Side-chain recognition between a minibinder and muconolactone delta-isomerase

The target is muconolactone delta-isomerase from the Bacteroidota/Chlorobiota group, and the chain used here may be one domain of the protein. Its site consists mainly of a helix bearing glutamates and threonines, followed by a loop that presents prolines, a tyrosine and an arginine. All structures and outcomes here are computational predictions, with no experimental measurement behind them.

Target sequence: MNCIQAILTIDIDNLPANFQEIIKEEQAKIAQWKEEGILENFFLRQSKNGAVIIFKNVSQEQVETHMTTLPLYPLRKSIEYFPLIKQF

Starting minibinder, 92 residues: SKEEKREEPVKFAEGMLEEFLGRAKNLEEKGSIKLAVIIAEALLNYLKRTLAKLEKEGEEAKEQVERIKEMIKVAEEAYEKYKRLLKEAENQ

Co-folded model of the target and the binder:
């Protein structure tokens, strides 16, 4: 199965006061993607400064578009995309 | 300064407006109308969150609030345009 890995890094040194509200909205967006069938896996990074999101059934253009809808997108330091072939 | 901290979200919003409208335009030109709608909606939601934050500061942020409201008007026009284009494409 062809997947797209998106690695999100956020700037944790300048978090807004309403960061916890933003996180709740982020979680709702992730749940929406799971319901839509485009989310393969979601990981919080152990560095506590981002996430790894594995998409399925979508093109990289669609992944890039979906990543812009994340409430944390304005706080991004970087987003890296890696096409993957799921083995198991 | 407090004034600089109130100005920072507005400048960031201006950058997001330009970036997102550019992405939506590029997607429209490629025929990816559904993705353009998604971008325009995301932009509108971001601007509304920025507005809500600034409104909590009251009169001190009045000028910034009005600037965000103007950006929201632009984003709403783009969103409605792309929704109309999507509806037209689906009726063919």
């Amino acid at each position: 199965m062809n997947c797209i890995q998106a690695i999100l890094t956020i700037d944790i040194d300048n978090l807004p006061a309403n960061f916890q509200e933003i996180i709740k909205e982020e979680q709702a967006k992730i749940a929406q993607w799971k319901e839509e069938g485009i989310l393969e896996n979601f990981f919080l990074r152990q560095s506590k400064n981002g996430a790894v999101i594995i998409f399925k059934n979508v093109s990289q253009e669609q992944v890039e578009t979906h990543m812009t809808t994340l409430p944390l997108y304005p706080l991004r330091k970087s987003i890296e995309y890696f096409p993957l072939i799921k083995q198991f | 300064s407090k004034e600089e901290k109130r100005e920072e979200p507005v400048k960031f919003a201006e950058g997001m407006l330009e970036e997102f409208l550019g992405r939506a335009k590029n997607l429209e030109e490629k025929g990816s109308i559904k993705l353009a709608v998604i971008i325009a909606e995301a932009l509108l939601n971001y601007l509304k969150r920025t507005l809500a934050k600034l409104e909590k500061e009251g009169e001190e942020a009045k000028e910034q609030v009005e600037r965000i409201k103007e950006m929201i008007k632009v984003a709403e026009e783009a969103y409605e345009k792309y929704k109309r284009l999507l509806k037209e494409a689906e009726n063919q």

From the binder's first helix, Phe12 and Met16 rest on target Pro74, with Met16 also reaching Tyr73. Binder Glu19, Phe20 and Arg23 gather around target Thr68, Tyr73 and Arg76, while binder Leu27, Lys30 and the loop residue Ser32 meet target Glu61. From the second helix, Leu35, Ile38, Ile39 and Ala42 line the target helix, and Tyr46 and Arg49 reach the target loop.

Round 1. S32D, in the loop between the binder's two helices, underperforms the starting design in silico. Ser32 hydrogen-bonds to target Glu61, whereas the aspartate variant has no reliably modelled binding arrangement. Replacing a hydroxyl donor with a carboxylate probably turns that attraction into repulsion. The starting design remains the current lead.

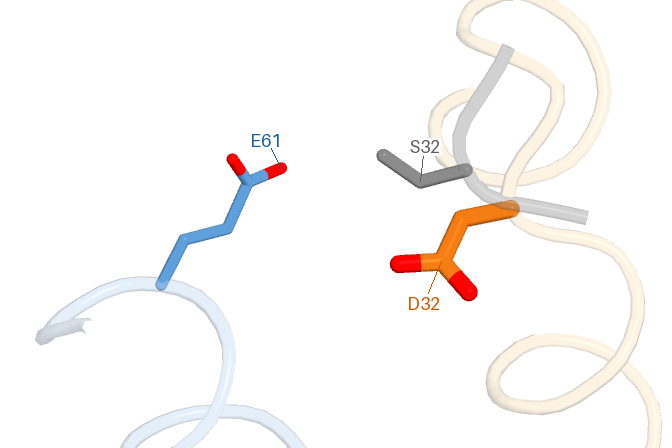
S32D beside target Glu61, with the old side chain in gray, the new one in orange and the target in blue. The close-ups each come from a single predicted structure, whose polar contacts are dashed; the text follows the consensus of the predictions, so the two can differ.

Round 2. E19F in the first helix and L35Q in the second are together disfavored by the calculation. Binder Glu19 hydrogen-bonds to target Tyr73 and forms a salt bridge with Arg76, while binder Leu35 lies against target Glu61, Gln62 and Thr65. The variant cannot be placed with confidence, so its contacts are unknown, and this round cannot divide the blame. Neither edit is kept.

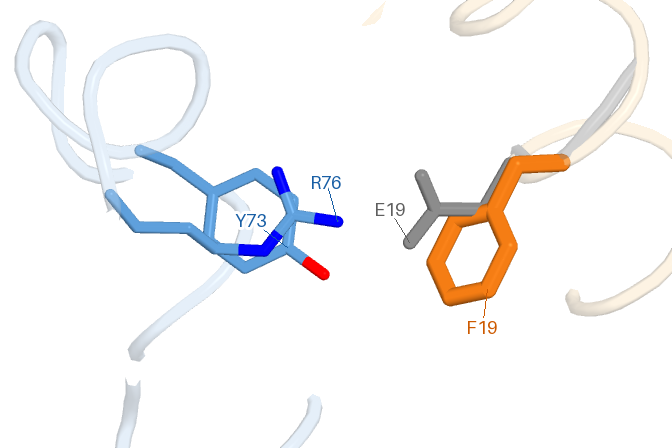
E19F near target Tyr73 and Arg76, with the variant laid onto the earlier design's pose.

Round 3. I39V, in the second helix, outperforms the current lead in silico by a wide margin. Ile39 sits against target Thr65 and Thr68, which valine, one carbon smaller, only grazes. Meanwhile, binder Tyr46 gains packing against target Thr68 and hydrogen bonds to the backbone of Thr68 and Leu70. The smaller side chain may let the helix settle more comfortably on the target, with the benefit appearing two turns away. I39V is carried forward.

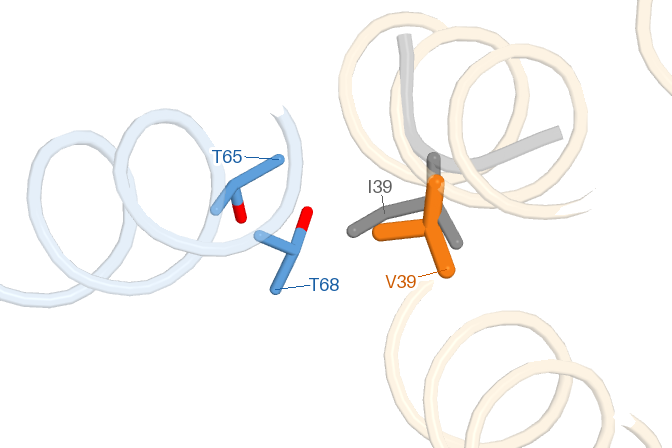
I39V opposite target Thr65 and Thr68.

Round 4. L35F is strongly disfavored by the calculation. Near the start of the binder's second helix, leucine fits against target Glu61, Gln62 and Thr65, but with phenylalanine no dependable complex emerges. Both side chains are hydrophobic, so the difficulty is plausibly the size and rigid shape of the ring. Leu35 stays.

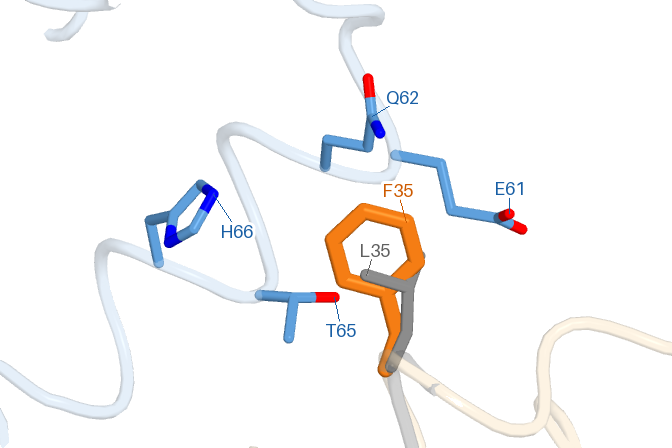
L35F superimposed on the earlier design's pose, with target Glu61, Gln62, Thr65 and His66.

Round 5. R23K, in the first helix, comes out about level with the current lead in silico. Arginine lies on target Thr68 and hydrogen-bonds to Tyr73, while lysine only brushes them. Binder Tyr46 also loses contact with target Leu70 and Pro71, as does binder Arg49 with Pro71. These losses carry no evident cost, perhaps because a long, positive side chain is preserved. The edit is not adopted.

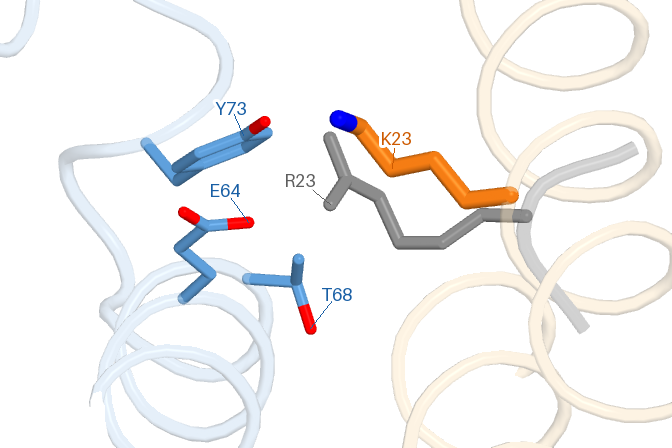
R23K among target Glu64, Thr68 and Tyr73.

Round 6. With S32I, the binder greatly underperforms in silico. Isoleucine cannot reproduce the serine's hydrogen bond to target Glu61, and the variant's position on the target is uncertain. A branched hydrocarbon is probably a poor neighbor for a carboxylate that needs water or a donor, and it may also strain the binder's loop. Ser32 is retained.

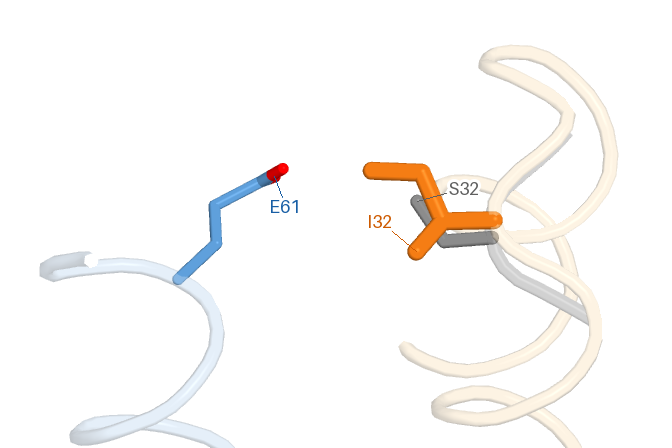
S32I next to target Glu61.

Round 7. K53E, farther along the second helix, is favored by the calculation. Lys53 has no persistent partner on the target. The new glutamate lies near target Glu21, a like charge, and binder Arg49 loses its packing on target Pro71. Neither change would be expected to help, so the contacts do not explain the gain. K53E joins I39V in the current lead.

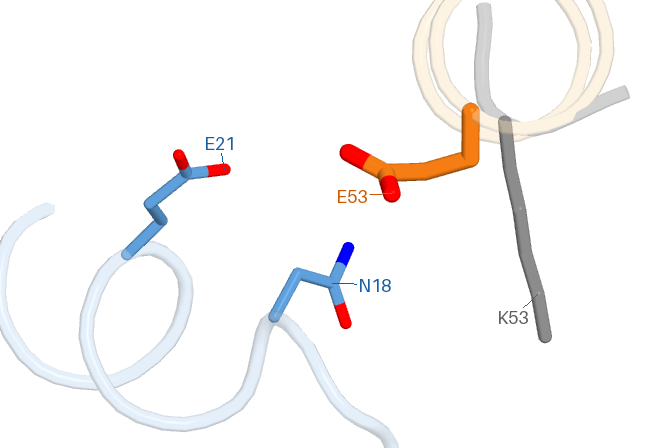
K53E with target Asn18 and Glu21.

Round 8. K30E and S32R, at the end of the first helix and in the adjoining loop, are heavily disfavored by the calculation. In the current lead both positions engage target Glu61, lysine through a salt bridge and serine through a hydrogen bond. The variant yields no trustworthy pose. Charge reversal beside Glu61 is a likely cause, although arginine's bulk could contribute. Both edits are dropped.

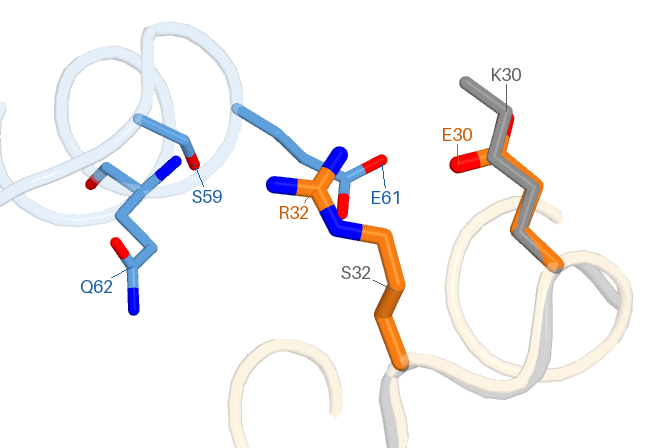
S32R and K30E laid onto the earlier design's pose, near target Ser59, Glu61 and Gln62.

Round 9. The pair E19H and I38M underperforms markedly in silico. Binder His19 hydrogen-bonds to target Tyr73 and Arg76 and leans on the tyrosine, but lacks glutamate's salt bridge. Binder Met38 keeps isoleucine's contact with target Thr65 and extends to His66, while binder Arg23 loses its hydrogen bond to target Tyr73. Disturbing the charged network may outweigh the added packing, though the two edits are not separated here. The current lead stands.

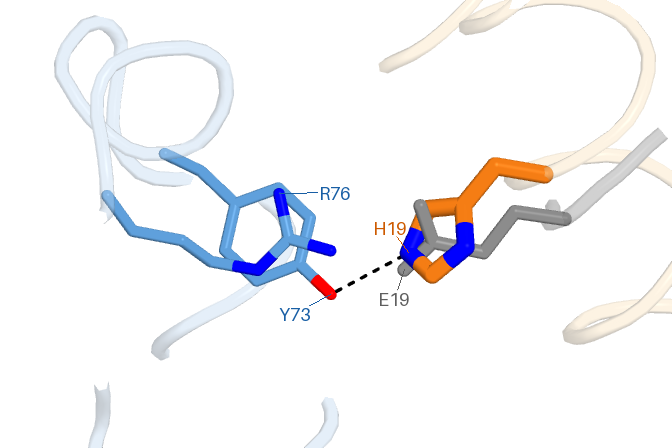
E19H facing target Tyr73 and Arg76.

Round 10. F12W and L27R, at opposite ends of the first helix's contact surface, are strongly disfavored by the calculation. Binder Phe12 covers target Pro74 and binder Leu27 touches target Glu61, but the variant gives no credible arrangement to compare. Tryptophan may be too large, or arginine may fit poorly despite a charge that complements Glu61. Neither is carried forward.

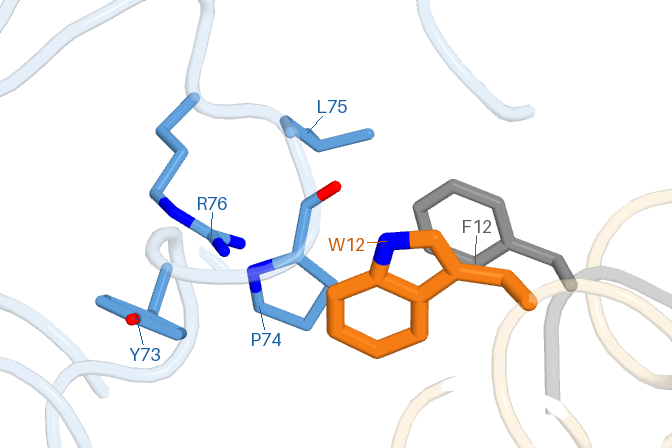
F12W overlaid on the earlier design's pose, with target Tyr73, Pro74, Leu75 and Arg76.

Round 11. Y46W, in the second helix, underperforms the current lead in silico. Both tyrosine and tryptophan rest on target Pro74, so this contact does not account for the difference. The broader indole may fit less well, or the tyrosine hydroxyl may be missed, given the hydrogen bonds to the target backbone seen in round 3. Tyr46 stays.

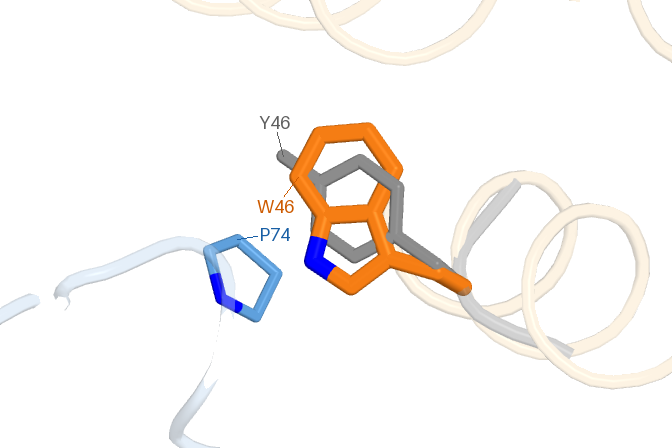
Y46W against target Pro74.

Round 12. R23Q is disfavored by a large margin in the calculation. Glutamine preserves the hydrogen bond to target Tyr73 but gives up arginine's packing on Thr68 and its positive charge. Since lysine is tolerated in round 5 without that hydrogen bond, reach and charge appear to matter more here, possibly because target Glu64 is nearby. The binder keeps Arg23.

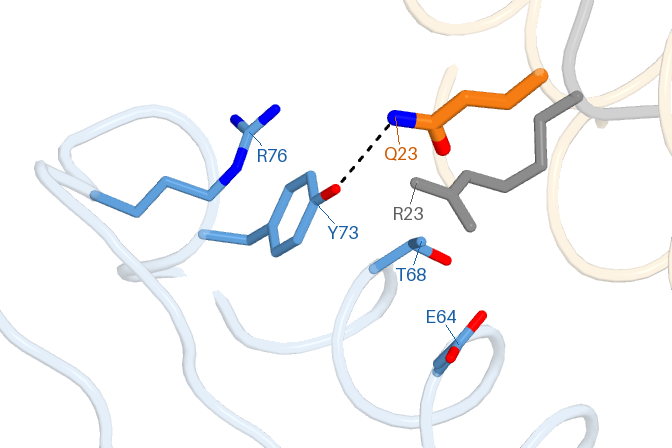
R23Q with target Glu64, Thr68, Tyr73 and Arg76.

Round 13. F12L and F20L, both in the first helix, together outperform the current lead in silico. Binder Leu12 still covers target Pro74, while Leu20 keeps the contact with target Thr68 and relinquishes Tyr73. Binder Arg23 gains a salt bridge to target Glu64. Smaller hydrophobic side chains may give the helix or the arginine room to adjust, but neither edit can be credited alone. Both enter the current lead.

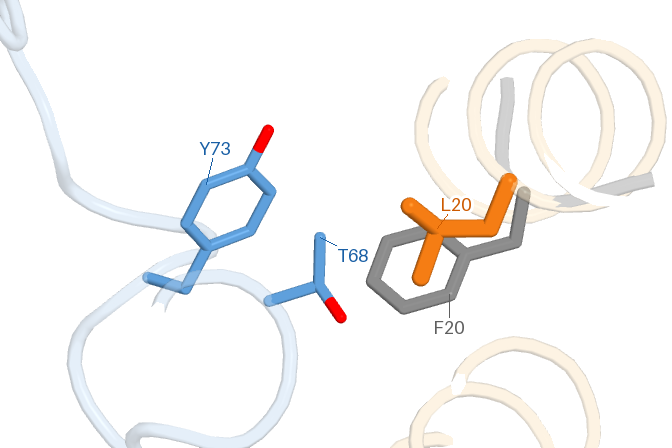
F20L beside target Thr68 and Tyr73.

Round 14. Combining R23A with I38N gives a variant that greatly underperforms in silico. Alanine loses all of arginine's contacts with target Glu64, Thr68 and Tyr73, and binder Asn38 leaves target Thr65 and merely skims Thr69. Binder Leu27, Ser32 and Leu35 all disengage from target Glu61, with Leu27 moving onto Thr65. Changes so far from the edits suggest that the interface shifts as a whole. The pair is set aside.

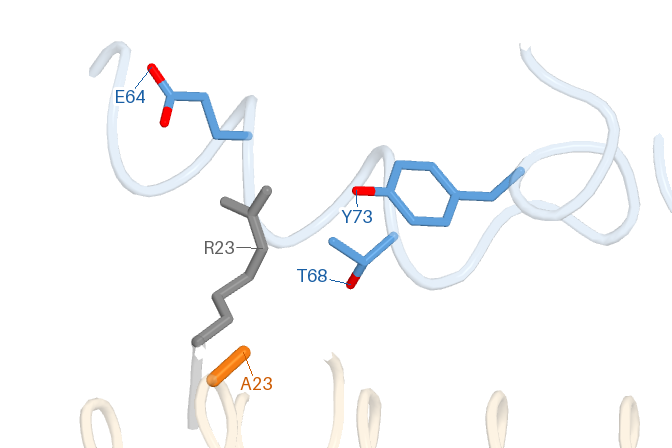
R23A opposite target Glu64, Thr68 and Tyr73.

Round 15. A42Q, in the second helix, is sharply disfavored by the calculation. Alanine sits against target Thr69. Glutamine keeps that contact and adds both packing on target Thr68 and a hydrogen bond to its backbone. The added contacts alone would suggest a gain, but a long polar side chain may be costly to accommodate and strip of water where the helices approach closely. Ala42 remains.

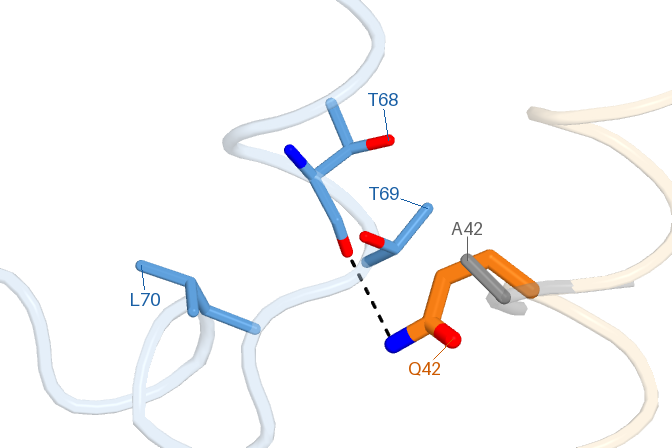
A42Q with target Thr68, Thr69 and Leu70.

Round 16. E19F, now on its own, underperforms by a wide margin in silico. The ring lies on target Thr68 and Tyr73, replacing glutamate's hydrogen bond to Tyr73 and salt bridge to Arg76. Binder Arg23 also loses its polar links to target Glu64 and Tyr73. Consistent with rounds 2 and 9, binder Glu19 appears to support a network that hydrophobic contact cannot replace, and it is retained.

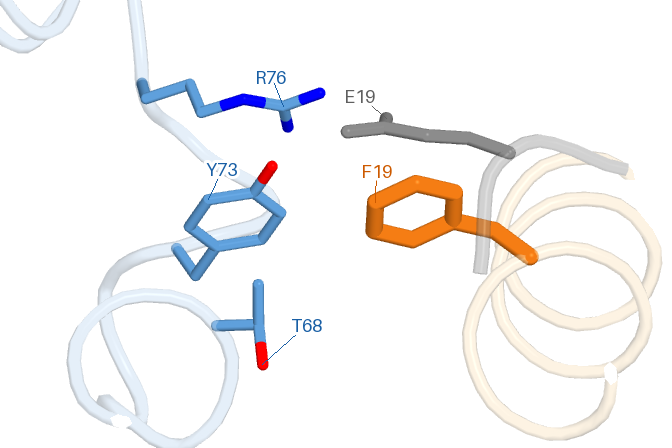
E19F among target Thr68, Tyr73 and Arg76.

Round 17. S32K with L35Q is neither favored nor disfavored to any clear degree by the calculation. Binder Lys32 exchanges serine's hydrogen bond for a salt bridge to target Glu61. Binder Gln35 keeps leucine's packing on target Gln62 and Thr65 and hydrogen-bonds to Glu61 and Thr65. This patch seems to accept a more polar partner, although one edit could be offsetting the other. The current lead is unchanged.

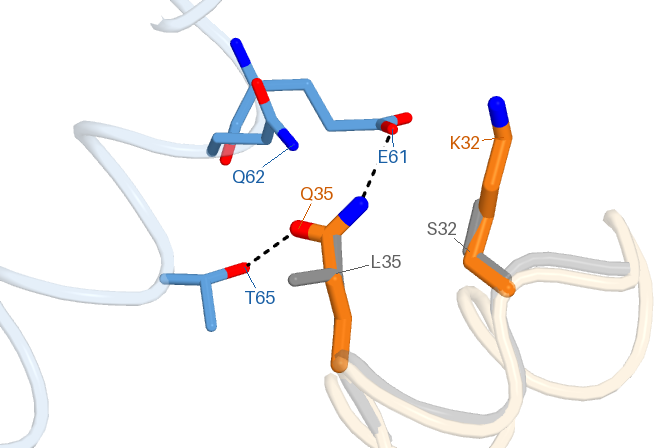
L35Q and S32K around target Glu61, Gln62 and Thr65.

Round 18. S32N roughly matches the current lead in silico. Like serine, asparagine hydrogen-bonds to target Glu61. The contrast with the similarly sized aspartate of round 1 suggests that this loop position depends on offering a donor and avoiding negative charge. The edit is not taken up.

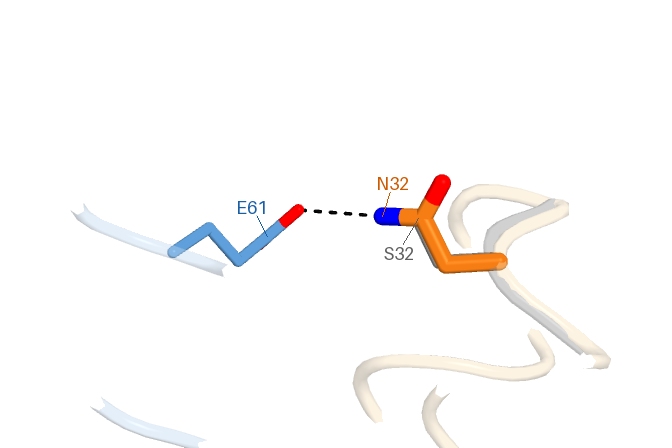
S32N alongside target Glu61.

The best design in the series is the lead from round 13, which carries F12L, F20L, I39V and K53E. It far outperforms the starting design in silico, and its interface is predicted with confidence.

Final sequence: SKEEKREEPVKLAEGMLEELLGRAKNLEEKGSIKLAVIVAEALLNYLKRTLAELEKEGEEAKEQVERIKEMIKVAEEAYEKYKRLLKEAENQ

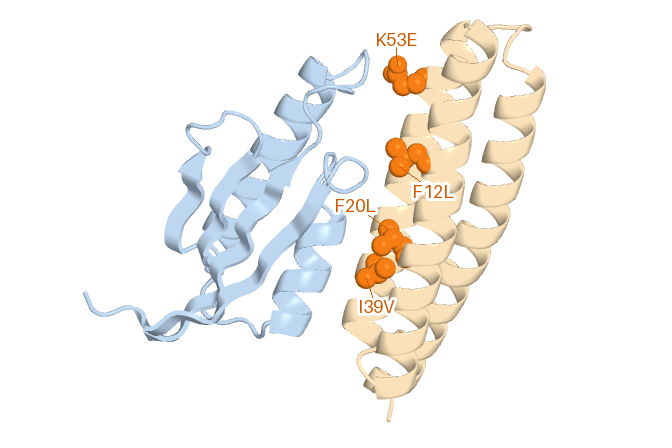
The whole final complex, with the target in pale blue, the binder in pale orange and the side chains that differ from the start as orange spheres.

The predictions favor a binder that complements the target's charges at both ends of the site. At the target loop, they favor glutamate at binder position 19, paired with target Tyr73 and Arg76. Beside it, position 23 suits a long, positive side chain, and arginine there spans target Glu64, Thr68 and Tyr73. At the other end, target Glu61 is met by binder Lys30 and a hydrogen-bond donor at position 32: serine, asparagine or, in company with Gln35, lysine. At the rim, binder Arg49 pairs with target Glu25, and binder Glu53, which touches target Asn18 in the final model, is preferred to lysine for reasons that remain unclear.

Around these polar anchors, the predictions favor hydrophobic side chains of modest size. Binder Leu12, Met16 and Tyr46 surround target Pro74, and binder Leu20, Leu27, Leu35 and Ile38 follow the target helix, with small residues, valine and alanine, at positions 39 and 42. The single edits argue against aspartate or isoleucine at 32, phenylalanine at 19 or 35, glutamine at 23 or 42, and tryptophan at 46. Predicted binding at this site appears to depend more on matched charges and an uncrowded fit than on adding contacts.